The surface this binder covers lies near the C-terminal end of a DUF4174 domain-containing protein from Sphingomonas. It is mostly helical, with arginines interspersed among hydrophobic side chains, and it takes in a short stretch of strand and some adjoining loops.

Target sequence: MRGTFTPLRRWLRVIGPLLPLTLAAAVQAQPDSAERRDLDPRLIVIFAPSRSDPNLLRQRALLRQSQRGMAERDVHVIEVVGDTVAGAHDYAAALRQRYAVPRGRFGVVLVGRDGGVKFRSAEAVVPIRIERIIDAMPMRLREMSGR

The starting design, an 88-residue minibinder: MTLKEQLEALQKRIAREAARAALSEDSSPKALLRLELDRQAFPAIYRFQKAGGEVTEEVLEAFRQLFALGEALRPKNGEEPEPDLSDW

In the starting design, A22 and L23 of the binder's first helix rest against target I133. The second helix, from L32 to R47, runs along the target from R132 to S145, and the binder's tail, ending in D87 and W88, lies by target K118. Any residue numbered above 88 belongs to the target.

All structures and all shifts in binding here are computed predictions, unconfirmed by measurement. Each mutant is made from and compared with the baseline, the best design so far, which at first is the starting design.

Problem: Would the L23E, L35V mutant bind the target more weakly than the baseline, or more strongly?

Solution: Far more weakly, by prediction. In the first helix, L23 nestles against target F119 and I133, while L35 in the second leans on R132. The mutant cannot be placed reliably on the target. A charge on that hydrophobic patch is a plausible cause, though the shorter valine may share the blame.

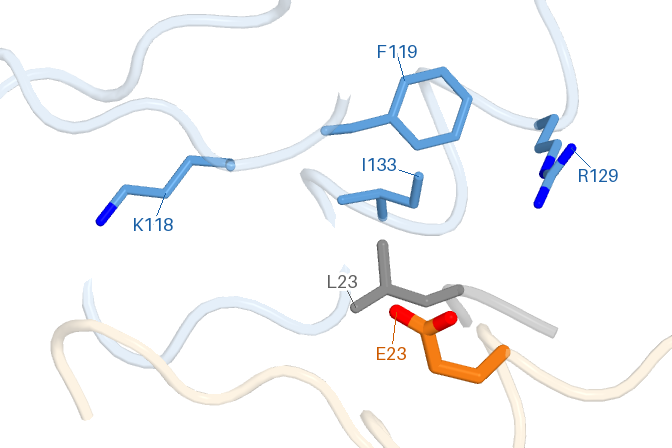
L23E beside target F119, R129 and I133, with the old side chain gray, the new one orange and target residues blue. Each close-up shows one of several predicted models, with close polar atoms joined by dashes; the text counts only contacts that most of the models share.

Problem: L32I with R47Y would impair recognition of the target. True?

Solution: True, predicted recognition is badly impaired. Both changes loosen the second helix's hold: I32 only grazes target R132, where leucine sits snugly, and Y47 finds no lasting replacement for arginine's contact with S145. Either loss could matter.

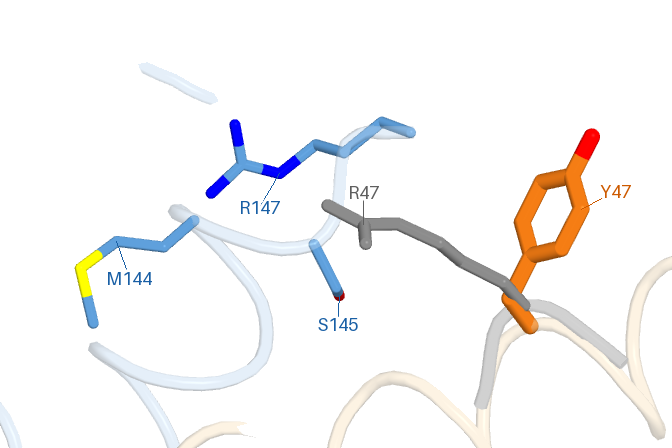
R47Y with target M144, S145 and R147.

Problem: Briefly, what do L32E and W88D do to binding?

Solution: They are predicted to impair it severely. In the baseline, L32 touches target R132, and W88 lies against K118, I133, M137 and P138 while hydrogen bonding to the K118 backbone. No dependable complex emerges for the mutant, perhaps because a small, charged aspartate cannot replace a broad aromatic ring.

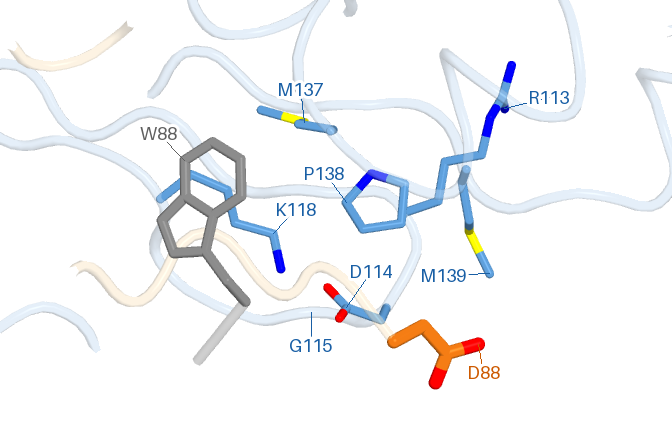
W88D overlaid on the baseline pose, near target K118, M137 and P138.

Problem: Would R39A with W88L make binding weaker or stronger?

Solution: Much weaker is the expectation. R39, in the second helix, hydrogen bonds to the backbone of target D135 and presses against D135 and L141. Alanine lacks that reach, and leucine in the tail lacks tryptophan's breadth and its ring hydrogen bond donor. Either could explain why the mutant has no well-defined binding position.

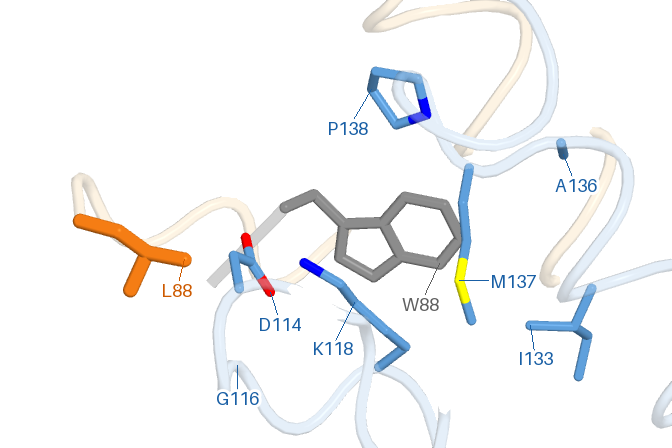
W88L overlaid on the baseline pose, among target K118, I133, M137 and P138.

Problem: R39N with D87S would impair recognition. Is that so?

Solution: It is, and the computed loss is large, with no trustworthy placement on the target. Asparagine may be too short to span target D135 and L141 as R39 does. The tail's D87 touches G116 and bonds through its own backbone to K118, and serine's share in the loss is unknown.

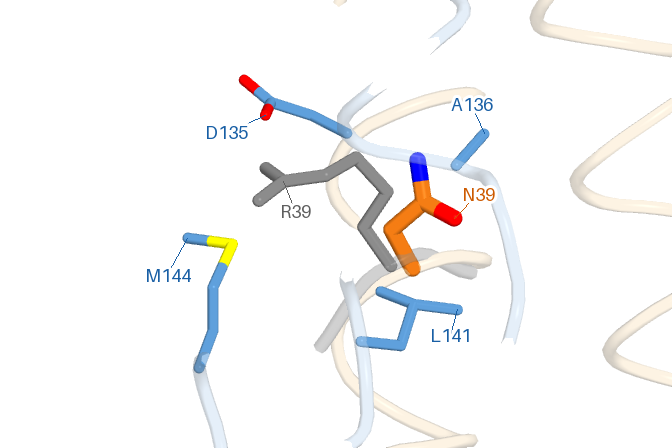
R39N overlaid on the baseline pose, by target D135 and L141.

Problem: In short, how do L32E and Y46H affect binding?

Solution: They are predicted to improve it, and both enter the baseline. Where leucine merely rests on target R132, E32 forms a salt bridge, and the binder's backbone at A21, A22 and S24 gains hydrogen bonds to the same arginine. The glutamate may hold R132 where that backbone can meet it. Farther along the second helix, H46 keeps tyrosine's contact with R142 but gives up S145. The two contributions cannot be separated, but the result suggests that W88D is the trouble in the earlier L32E mutant.

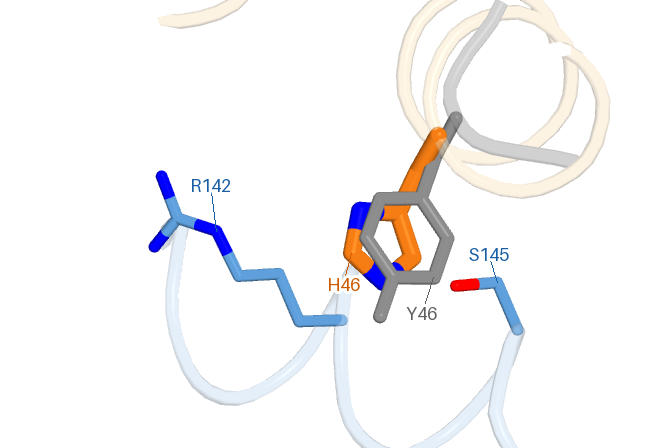
Y46H with target R142 and S145.

Problem: Would the A21G, E25L mutant bind more weakly than this baseline, or more strongly?

Solution: Far more weakly, as modelled. E25, in the loop after the first helix, forms a salt bridge with target R129, which leucine hardly reaches. G21 keeps its backbone bond to R132, but the binder shifts, parting L23 from F119 and breaking W88's bond to the K118 backbone. Glycine may loosen the helix, or leucine may unsettle the loop.

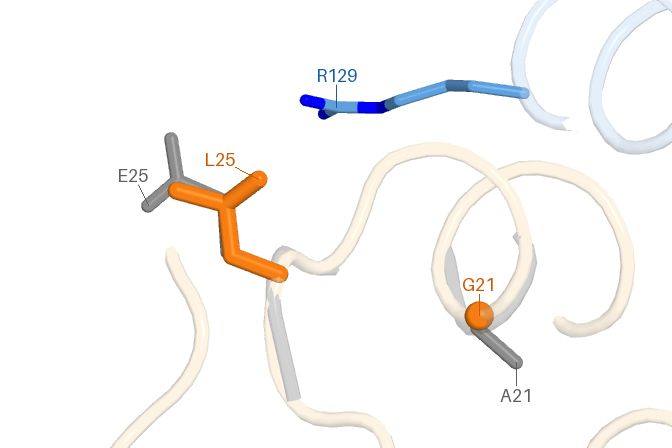
A21G and E25L near target R129, with the old binder overlaid on the new pose.

Problem: E25G with R47K would impair recognition. True?

Solution: True, predicted recognition falls sharply. G25 only brushes target R129 and R132, so the salt bridge is gone, as is neighbouring S24's backbone bond to R132. K47 actually sits more firmly on S145 than the baseline's arginine. A floppier loop is one possible explanation.

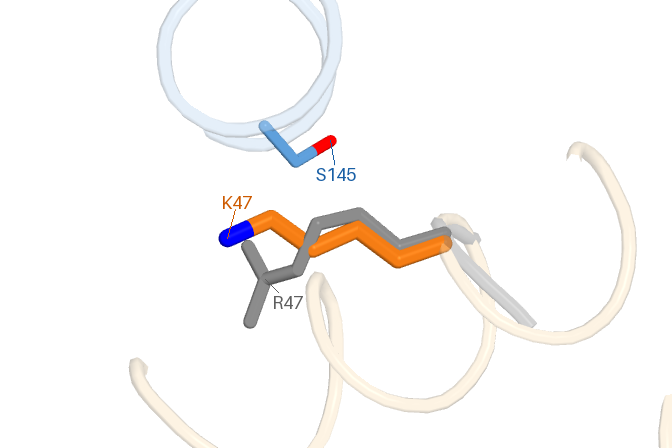
R47K next to target S145.

Problem: Briefly, what becomes of binding with L23M and R39M?

Solution: It is predicted to suffer greatly. M23 keeps leucine's contacts with target F119, I133 and R129. M39 still lies on D135 and L141 but cannot make arginine's hydrogen bond, and binder A22 loses its backbone bond to R132. These modest differences do not readily explain so large a drop.

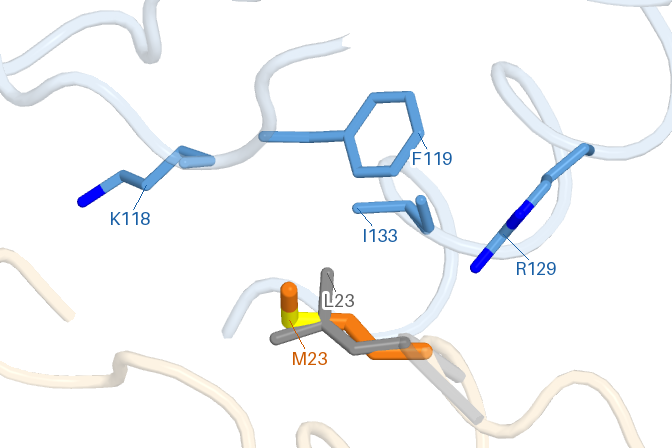
L23M beside target F119, R129 and I133.

Problem: Would F42I with P43N weaken binding or strengthen it?

Solution: Weaken it, according to the prediction. In the second helix, F42 spreads across target P138, L141 and R142, whereas I42 reaches only L141. N43 exchanges proline's contact with S145 for a glancing one with L141, and binder W88 comes away from P138. Thinner coverage of this hydrophobic patch is the likely cost.

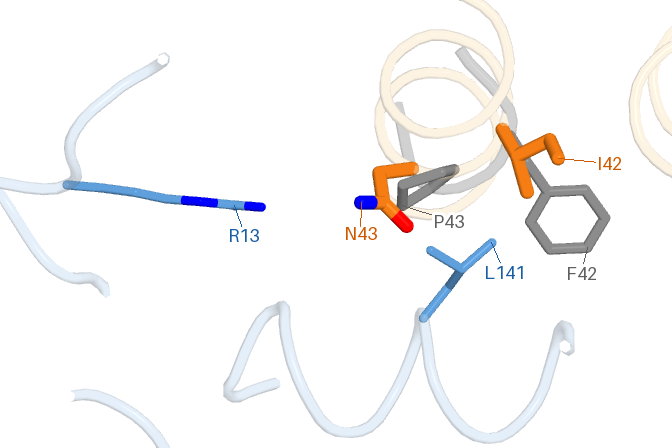
F42I and P43N near target L141, with the old binder overlaid on the new pose.

Problem: D87Y with W88T would impair recognition. Does that hold?

Solution: It holds, by a wide computed margin. The binder shifts, and its tail gives up target G116, K118, I133, M137 and P138. Instead, the backbone of Y87 bonds to D114 and that of T88 to R142, apparently poor compensation for the tryptophan's packing and the bonds to K118.

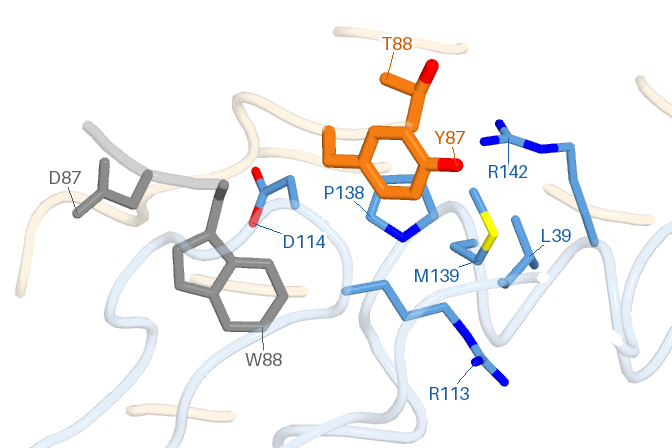
D87Y and W88T near target D114, P138 and R142, with the old binder overlaid on the new pose.

Problem: In brief, what do F42D and K50R mean for binding?

Solution: A heavy predicted loss, with no convincing bound arrangement. Aspartate would put a charge where the F42 ring covers target P138 and L141, and nearby R142 seems not to rescue it. K50, later in the same helix, only skims G146 in the baseline, making F42D the likelier cause.

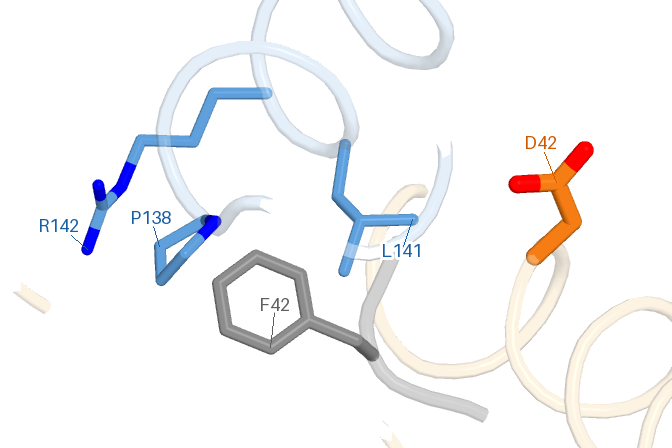
F42D overlaid on the baseline pose, against target P138, L141 and R142.

Problem: Would the R39K, P43I mutant bind more weakly than the baseline, or more strongly?

Solution: Far more strongly, by prediction, and it becomes the baseline. K39 stays against target D135 and L141, although arginine's hydrogen bond is gone. I43 adds L141 to proline's contact with S145, and binder R47 gains a hydrogen bond to the S145 backbone. Replacing a proline within a helix may both steady the helix and extend its hydrophobic face, but neither change is tested alone.

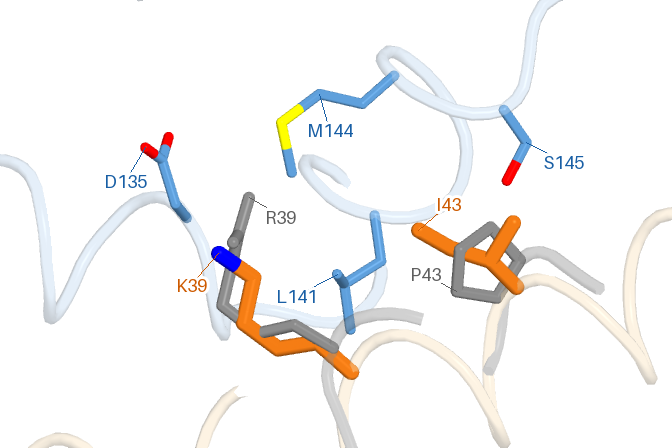
R39K and P43I with target D135, L141 and S145.

Problem: A18L with K39W would impair recognition. True?

Solution: True, recognition is expected to be much poorer, and the mutant's position on the target is uncertain. A18 in the first helix just reaches target A136, and slender K39 lies along D135 and L141. Bulkier side chains at these sites may crowd the target away.

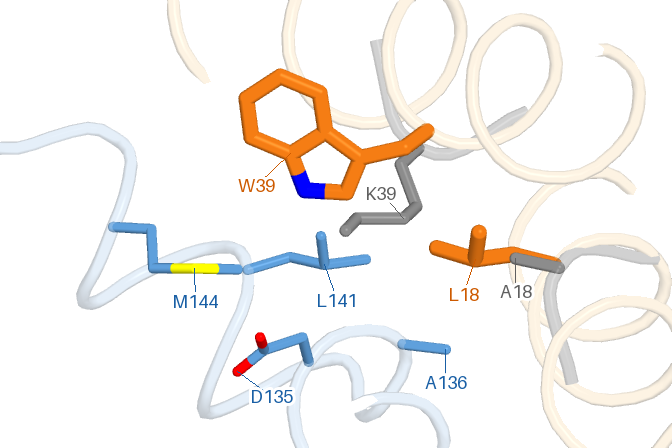
A18L and K39W overlaid on the baseline pose, by target D135, A136 and L141.

Problem: Briefly, how does binding respond to K39Q and I43A?

Solution: Little effect is predicted, so the baseline stays. Q39 keeps target L141 and hydrogen bonds to the D135 backbone, while A43 leaves L141 and scarcely meets S145. Binder A22 and H46 gain packing against R132 and S145 respectively, while S24 and R47 lose their hydrogen bonds to those residues. The gains and losses seem to cancel. A large side chain at 43 is evidently dispensable here, which hints that losing the proline matters in itself.

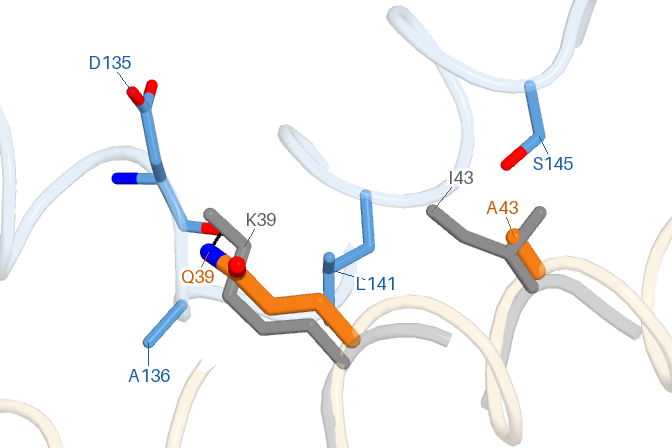
K39Q and I43A with target D135, L141 and S145.

Problem: Would E25Q with H46W give weaker binding or stronger?

Solution: Probably neither; predicted binding is roughly equal, and the changes are not kept. Q25 trades the salt bridge with target R129 for a faint touch, and binder R47 loses its bond to the S145 backbone. W46, however, extends beyond histidine's contact with R142 to S145, G146 and R147. Either the larger ring offsets the losses, or the salt bridge is worth little on its own.

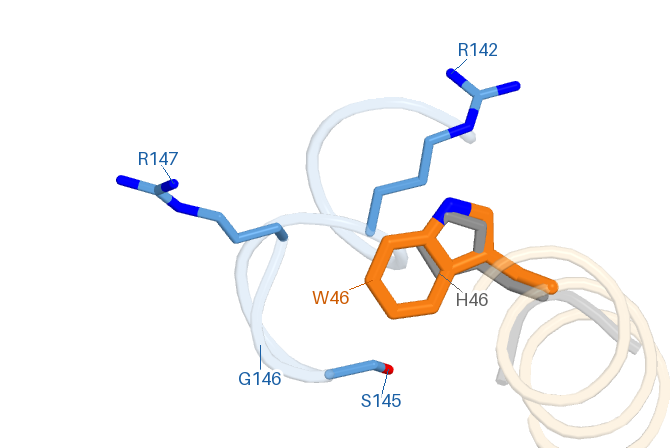
H46W against target R142, S145, G146 and R147.

Problem: D87L with W88Q would impair recognition. Is that true?

Solution: Yes, modelled recognition declines. The binder shifts and its tail no longer bonds to target K118. L87 leaves G116 and just grazes D114, while Q88 retains only M137 of tryptophan's partners. A narrow, polar side chain seems a poor match for that largely hydrophobic site.

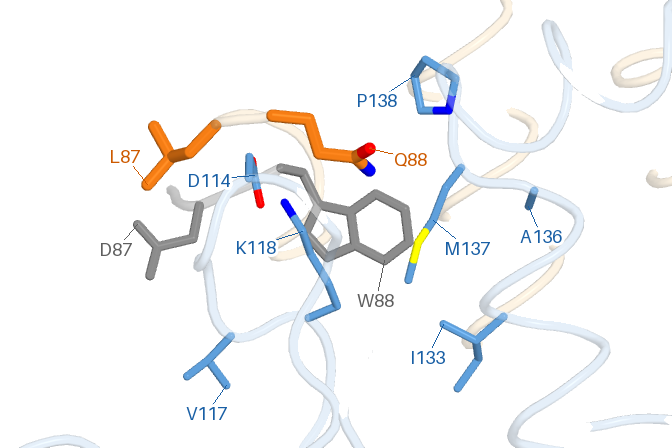
D87L and W88Q near target D114, K118, I133 and M137.

Problem: In short, what do L35E and R47T do to binding?

Solution: They are predicted to impair it greatly, leaving no credible complex. In the baseline, L35 leans on target R132, and R47 touches S145 and bonds to its backbone. A glutamate one helical turn from E32 may bring repulsion while removing nonpolar support, and threonine may fall short of S145.

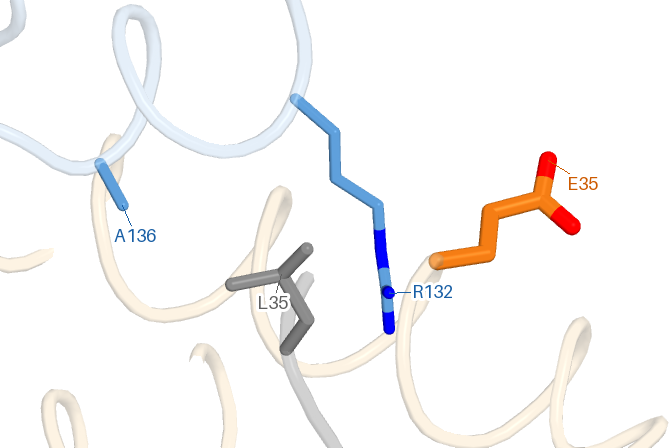
L35E overlaid on the baseline pose, beside target R132 and A136.

The best design overall carries L32E, R39K, P43I and Y46H. It is predicted to bind far better than the starting design, and its interface is modelled with confidence.

Final sequence: MTLKEQLEALQKRIAREAARAALSEDSSPKAELRLELDKQAFIAIHRFQKAGGEVTEEVLEAFRQLFALGEALRPKNGEEPEPDLSDW

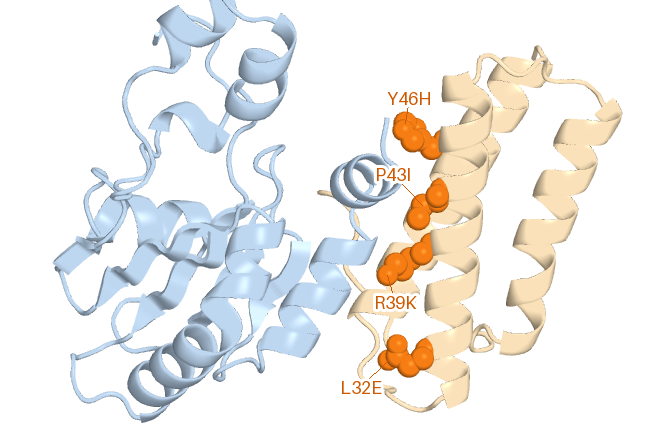
The whole final complex, with the target pale blue, the binder pale orange and the side chains that differ from the start as orange spheres.

Because every mutant pairs two changes, lessons about single positions are inferences. Around target R132, the predictions favor a glutamate at binder position 32 for the salt bridge, leucine at 35 for packing, and an undisturbed turn out of the first helix, where the backbone of A21, A22, S24 and D26 bonds to the arginine. Nearby, they favor leucine at 23 against target F119 and I133, and a polar side chain, glutamate or perhaps glutamine, at 25 by R129.

Along the second helix, they favor a long, slim side chain with a polar tip at 39, phenylalanine at 42 over target P138, L141 and R142, and a nonpolar residue such as isoleucine in place of proline at 43. Position 46 accepts rings of several sizes against R142, and arginine at 47 reaches the S145 backbone. In the tail, they favor D87 and W88 at target K118, with the tryptophan also covering I133, M137 and P138.

The predictions argue against charges at the nonpolar positions 23, 35, 42 and 88, glycine near the end of the first helix, added bulk at 18 and 39 together, and trading the terminal tryptophan for something smaller.